A phenylalanine on a helix of the target, the Hpt domain protein from Pirellula sp. SH-Sr6A, lies amid a greasy patch edged by acidic side chains. The binder is an 84-residue minibinder. Nothing here was measured: all structures and effects on binding are computed.

Target: MLMNKKLHSPLAFDPDFTPVLIEFVSNLRLRDAAIREALRSKDLPSLRRIAHQLKGAFGAYGFPALTNLAADVERLIDSGEGLRDIAIASDRLLDAMSLVSAEPETL

Starting binder: SEDGEVELELKISVRPRRGEGAERLLPPRGRRILRVLIEMARRQGGPKVIVRYKARNRREADRVVVLAKIFFDVDEEVEEEEEQ

The two are predicted to dock like this:
Amino acid sequence: MLMNKKLHSPLAFDPDFTPVLIEFVSNLRLRDAAIREALRSKDLPSLRRIAHQLKGAFGAYGFPALTNLAADVERLIDSGEGLRDIAIASDRLLDAMSLVSAEPETL
Amino acid sequence: SEDGEVELELKISVRPRRGEGAERLLPPRGRRILRVLIEMARRQGGPKVIVRYKARNRREADRVVVLAKIFFDVDEEVEEEEEQ
């Protein structure tokens, strides 16, 4: 049996925060587009800023796996790594972002 | 105990306001808590501040921490529950 594994946040179980979580997740499309544009234009300062912002946001909204992936992009840029390695890390972040769900995890 | 008051001490790095779009989606209680946190941070000034918030119970304390993380950079949090 094949399963599509989404990434969930424990915040989805709190009705007071579900509207802000839904808004955050729905806006990830804008962040995805900004990352892709920064990669295409080789704009590492912009990519670093976006990765830093996502690291904070994913931590706040309860997606620790994505916090780690965003931190990796930021770290590679700060370390002066080549564009290939930065692009690979960015693609991993983008792939994980596509799995983010605002729905509570089914038990 | 979950029924006891919780004192929060939040080490916050004061930054330009963030998460402004999310504020409108908070219930009235959440917006009220956020306004208190903003005012406490504003009054202290400087790049890093310590905000002390007395939550009525564990549930409110957890919400305050989430709100602070969404709208500020929280460097450290310390909690102490009061027994009845």

That phenylalanine is the target's F17, initially covered by R63, V66, L67 and I70 of the binder's second helix. Each variant carries replacements in the binder and is compared with the reference, the best design so far.

Could V14A/E20P/V66S tighten the binder's hold? V14 and E20 are loop residues without lasting target contact; V66 rests on target L11 and F17.

Result: No, the predicted hold is far looser, with no reliable pose. Serine offers less nonpolar surface and proline restricts the loop, but their effects cannot be separated.

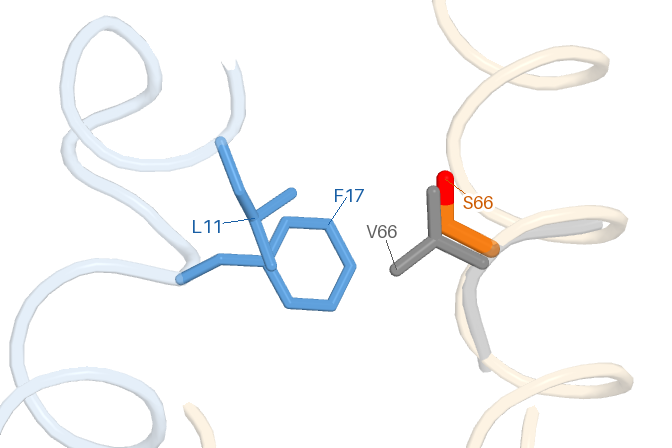
V66S near target L11 and F17, overlaid on the earlier pose, with the old side chain gray, the new one orange and target residues blue. Throughout, dashed lines are the polar contacts of just the one model drawn; only those that persist from model to model count as bonds in the text.

Would R29P/V66S improve on the reference? R29, in the first helix, forms a salt bridge with target D16, while V66 meets L11 and F17.

Result: No, a large predicted setback, and the binder's placement is uncertain. Giving up a charge pair and a greasy contact together may be too costly.

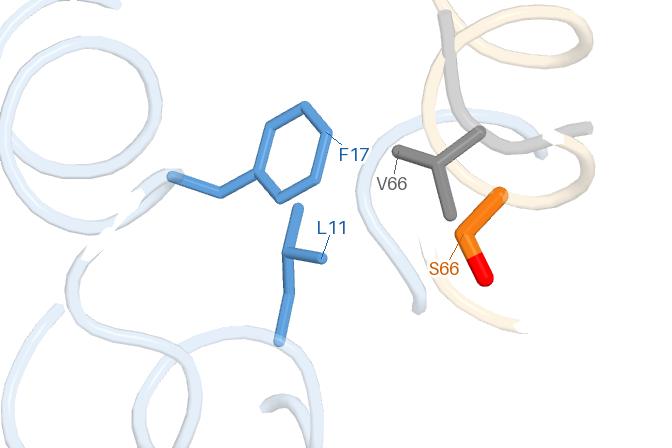
V66S beside target L11 and F17, overlaid on the earlier pose.

Does the binder attach better after L25G/R63S? Loop residue L25 lies on target P19, V20 and E23; R63 pairs with D14 and D16 and leans on F17.

Result: No, it is predicted to attach far less well. No dependable pose emerges, plausibly because these small residues surrender both packing and charge pairing.

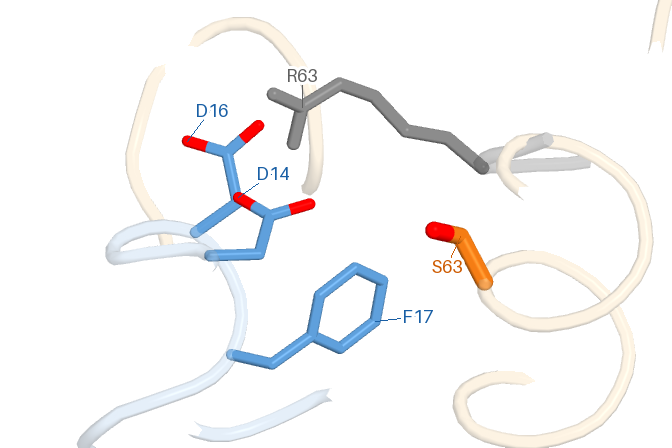
R63S with target D14, D16 and F17.

Does G30L/R42E/F72Y raise binding? G30 and R42 in the first helix and F72 in a loop all lack steady target contact.

Result: Yes, predicted binding rises greatly, and this becomes the reference. L30 packs against target D16 and F17, while E42 and Y72 stay clear, and binder R24 loses its salt bridge to target E23. Leucine probably fills empty space and steadies the helix, though it is not tested alone.

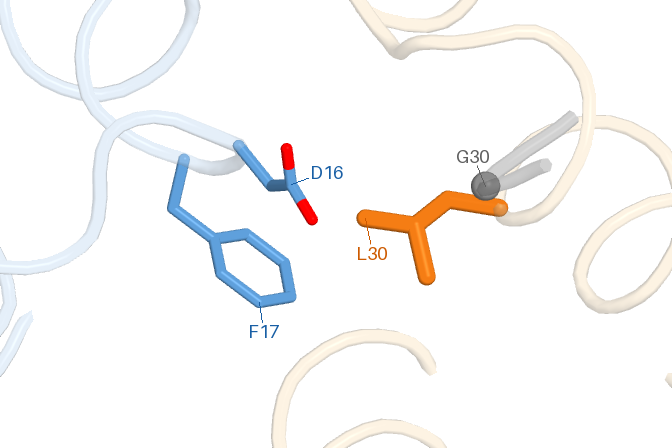
G30L with target D16 and F17.

Could E20P/R29P give a tighter hold? In this reference, neither E20 nor R29 keeps a target contact.

Result: Yes, the modelled hold is tighter, and both prolines are kept. Neither engages the target, so contacts do not explain the gain; they may stiffen the loop and the start of the helix. Each earlier appeared in a losing variant, but with V66S and without L30.

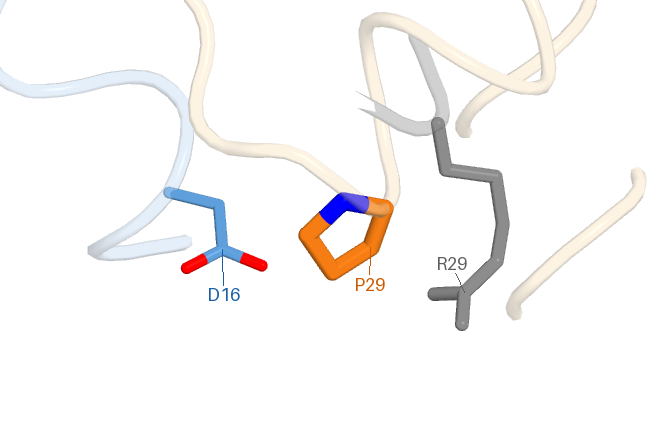
R29P near target D16.

Would A22G/P27W/L30Y be an improvement? In the loop, A22 grazes target V20 and P27 rests on D16; L30 covers D16 and F17.

Result: No, a large computed setback, without a trustworthy pose. The aromatic rings may be too bulky here, and the loop may become too flexible.

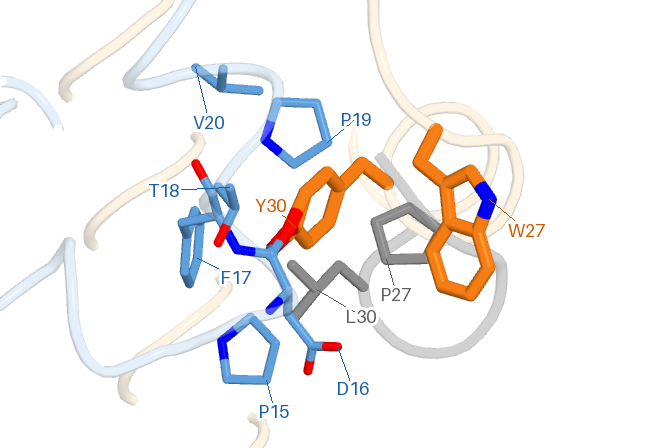
L30Y and P27W near target D16, F17, P19 and V20.

Is attachment better with R63N/V66W/I70Y? R63 bridges to target D14 and D16, V66 touches L11, I70 touches Y61, and all meet F17.

Result: No, predicted attachment is much poorer, and no pose is convincing. The positive charge is gone, and the large rings probably crowd F17.

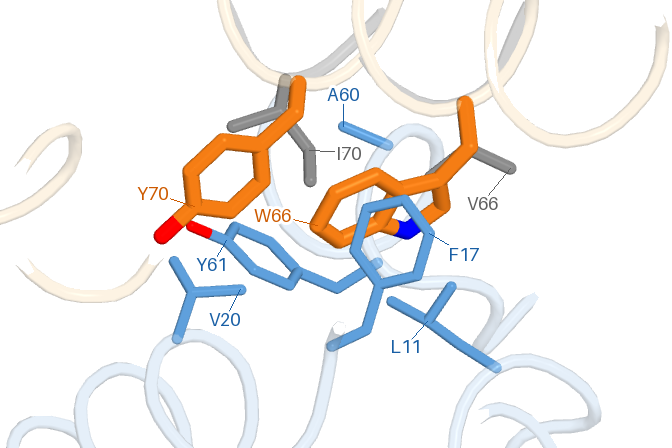
V66W and I70Y near target L11, F17 and Y61, overlaid on the earlier pose.

Does D3N/A22L/D73E help binding? D3, in a loop, and D73, on a strand, have no stable target contact; A22 just reaches target V20.

Result: Yes, predicted binding goes up, making this the reference. L22 brushes target V20 and Y61, E73 brushes H52, and N3 stays away. Longer side chains may extend the interface's rim, though such faint contacts are a weak explanation.

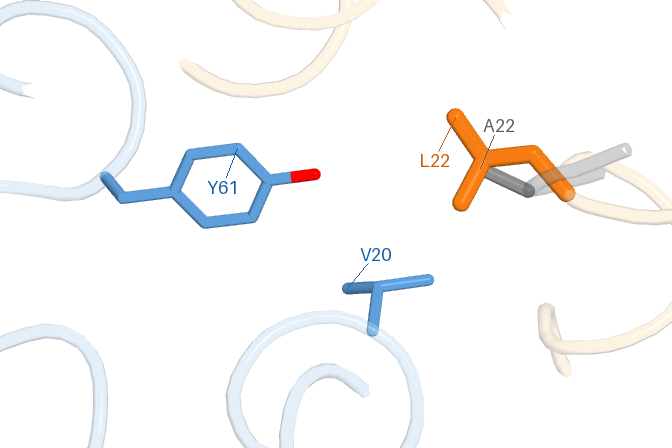
A22L with target V20 and Y61.

Could E5A/R18K/I38E strengthen the hold? E5 and R18 sit in loops and I38 in the first helix, none steadily touching the target.

Result: No, the predicted hold is far looser, with no credible pose. Interface contacts cannot explain this; a charge replacing greasy I38 might disturb the binder's own fold.

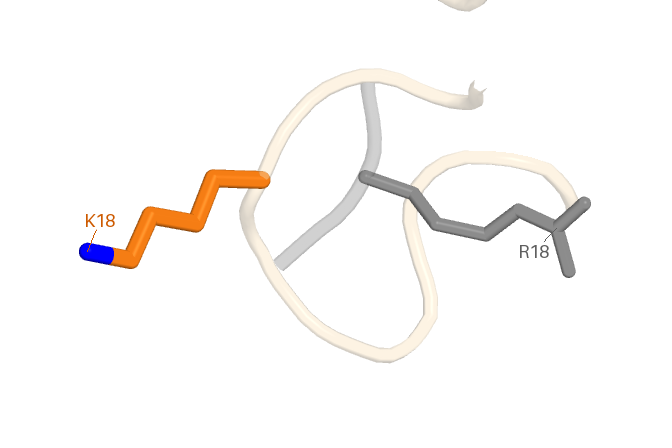
R18K overlaid on the earlier pose, with no target residue close enough to draw.

Would switching to V66F/K69L/I70M be a step forward? Along the second helix, V66 meets target L11 and F17, K69 meets A60, and I70 meets F17 and Y61.

Result: No, the prediction is a large step back. F66 adds target A60, M70 adds V20, and binder L26 also reaches V20, but L69 only skims G56 and A60. Wider contact may come at the cost of a snug fit.

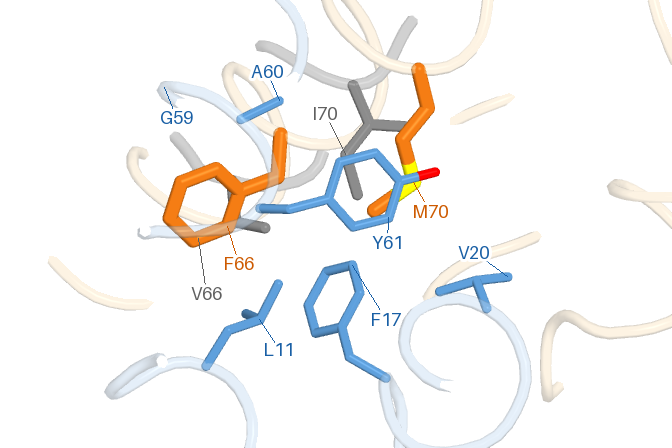
I70M and V66F with target L11, F17, V20, A60 and Y61.

Does the binder attach better after E23R/R24K/R63L? Its loop residues E23 and R24 hold no steady contact; R63 pairs with target D14 and D16 and touches F17.

Result: No, modelled attachment is far worse, and the pose is unresolved. Leucine is greasy but cannot pair with aspartates, the likeliest cause.

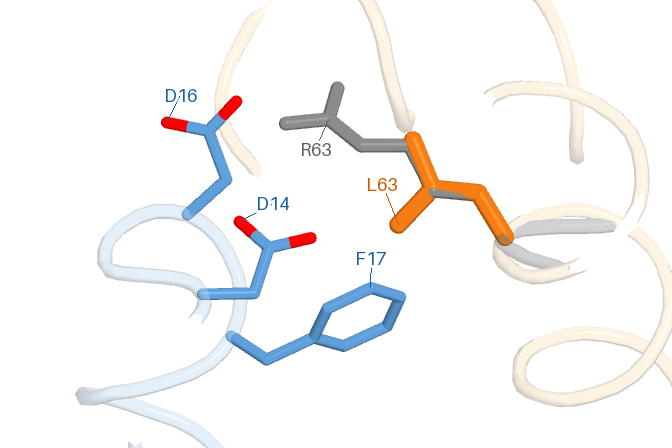
R63L near target D14, D16 and F17, overlaid on the earlier pose.

Does P27E/R63A/V66S increase binding? P27 lies against target D16, R63 against D14, D16 and F17, and V66 against L11 and F17.

Result: No, predicted binding falls sharply, leaving no reliable pose. An acid arriving near D16 just as the arginine leaves probably makes the charge match unfavorable.

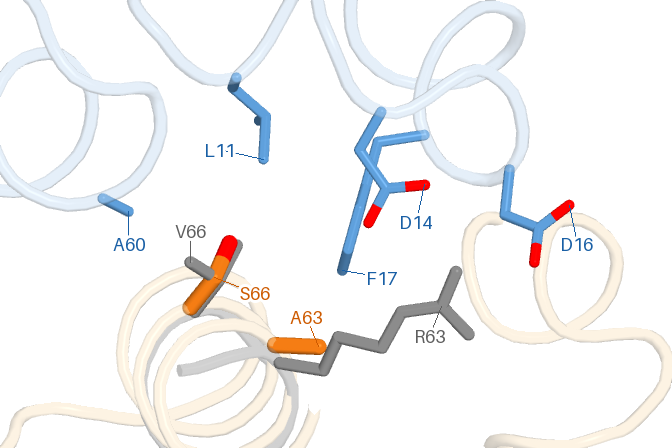
R63A and V66S near target L11, D14, D16 and F17, overlaid on the earlier pose.

Could R15Q/L25I/R63E firm up the hold? Loop residue R15 has no lasting contact, L25 covers target P19, V20 and E23, and R63 bridges to D14 and D16 beside F17.

Result: No, a far looser hold is expected. Q15 stays clear and I25 loses P19. E63 still touches F17 but puts negative charge beside both aspartates, suggesting repulsion.

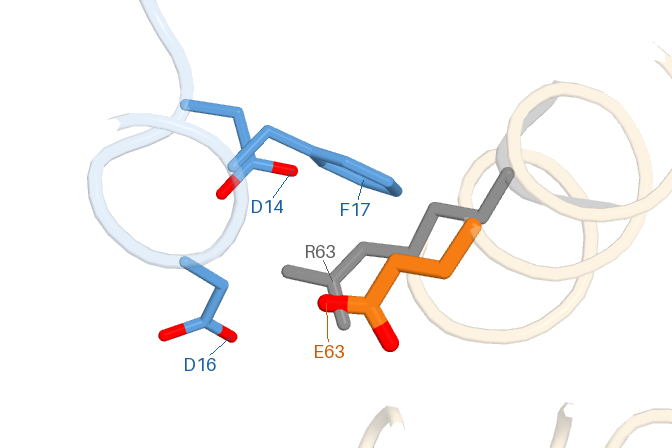
R63E with target D14, D16 and F17.

Would L22Q/R63H/I70L improve the design? L22 grazes target V20 and Y61, R63 engages D14, D16 and F17, and I70 sits on F17 and Y61.

Result: No, a large predicted setback, with a shifted pose. Q22 packs on target E23 and L70 adds A60. H63 keeps F17 and hydrogen-bonds to D14, but a shorter, mostly neutral histidine seems a poor substitute for the salt bridges.

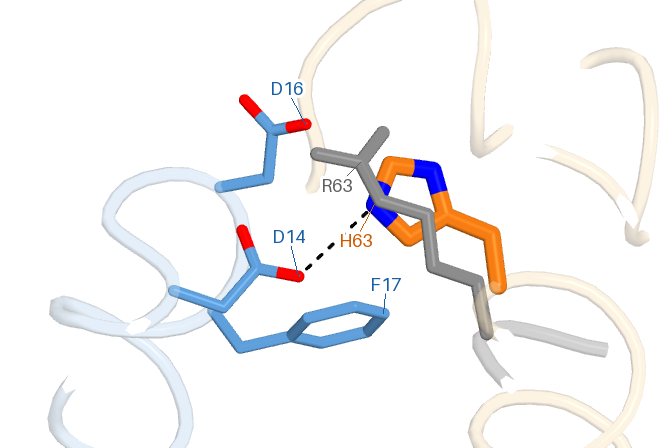
R63H with target D14, D16 and F17.

Is attachment better after V66S/K69R? V66 contacts target L11 and F17, and K69 contacts A60.

Result: No, it is predicted to be about as before, so the reference stays. S66 keeps F17 but loses L11, R69 keeps A60, and binder L26 gains target V20. Serine is tolerated in this setting, so it need not explain the earlier losses by itself.

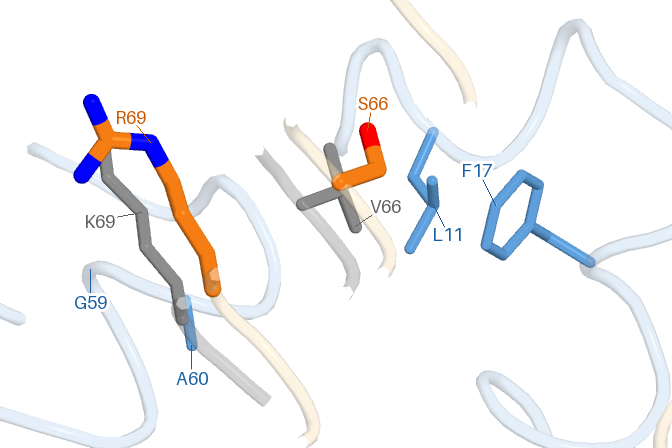
V66S and K69R with target L11, F17, G59 and A60.

Does V66I/I70L/E73L make the binder bind better? V66 touches target L11 and F17, I70 touches F17 and Y61, and E73 lightly touches H52.

Result: No, computed binding is much worse. I66 keeps its partners, L70 adds target L11 and A60, and binder L26 gains F17 and V20. However, L73 leaves H52 and R63 loses F17. Even conservative replacements may upset the fit around that ring.

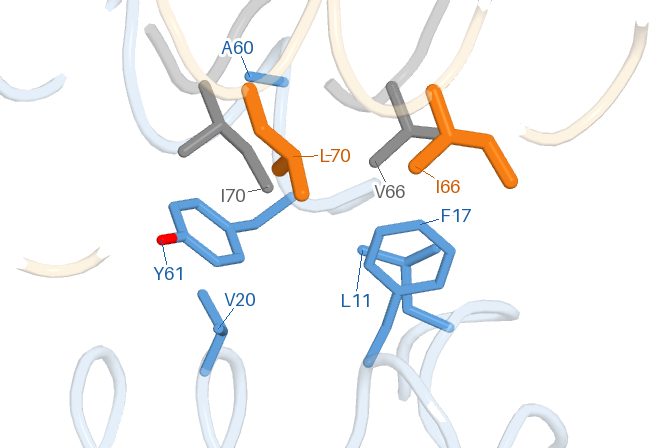
I70L and V66I with target L11, F17, A60 and Y61.

Could S13N/K69R tighten the hold? S13, on the first strand, has no steady target contact; K69 rests on target A60.

Result: No, the predicted hold stays similar, and neither replacement is kept. N13 stays clear and R69 still meets A60, presumably because arginine and lysine have similar nonpolar stems.

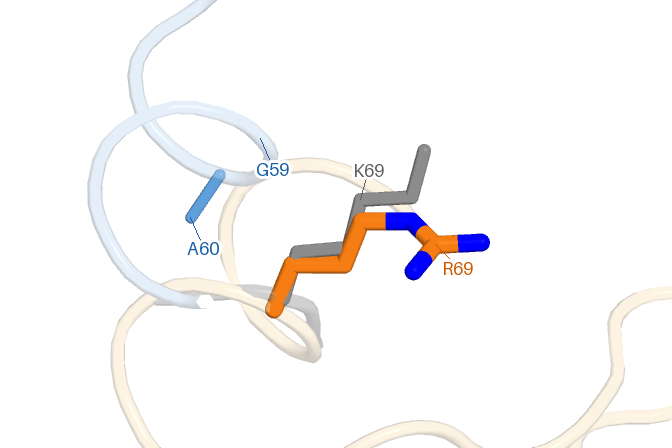
K69R with target G59 and A60.

Would L30E/R63D/K69F improve on the reference? L30 packs against target D16 and F17, R63 pairs with D14 and D16, and K69 touches A60.

Result: No, a large predicted setback, with no dependable pose. The new acids probably repel the target's aspartates, and the ring at 69 may fit poorly.

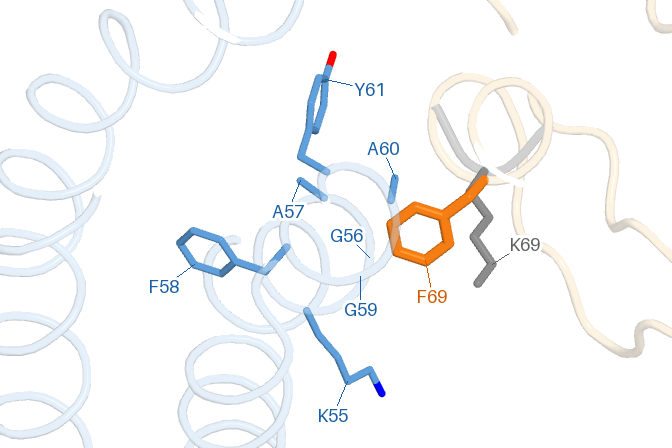
K69F near target G56, G59, A60 and Y61, overlaid on the earlier pose.

The best design overall combines G30L/R42E/F72Y, E20P/R29P and D3N/A22L/D73E. It is predicted to bind far better than the start, with a confidently modelled interface.

Final binder: SENGEVELELKISVRPRRGPGLERLLPPPLRRILRVLIEMAERQGGPKVIVRYKARNRREADRVVVLAKIFYEVDEEVEEEEEQ

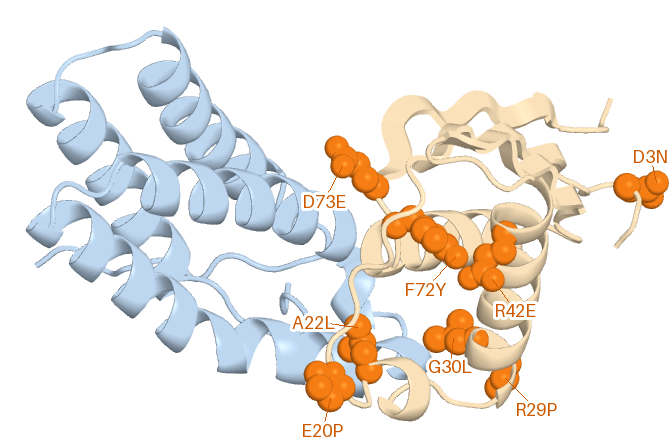
The final complex, with the target pale blue, the binder pale orange and side chains that differ from the start as orange spheres.

What does this target want? The predictions favor medium-sized aliphatic side chains around its F17, supplied by binder L30, V66, L67 and I70, and positive charge facing its D14 and D16. Binder R63 pairs with both aspartates, and R59 also pairs with D14 in the final design. Every variant replacing R63 or I70 fares far worse, although none changes either alone.

At the edges, the predictions favor binder L25 over target P19, V20 and E23, P27 against D16, and lysine or arginine at 69 over A60. Position 66 can accept serine, at least alongside R69, and the prolines at 20 and 29 may help indirectly. They argue against acids facing the aspartates, bulky aromatics at 27, 30, 66, 69 or 70, and repacking around F17 merely to add contacts.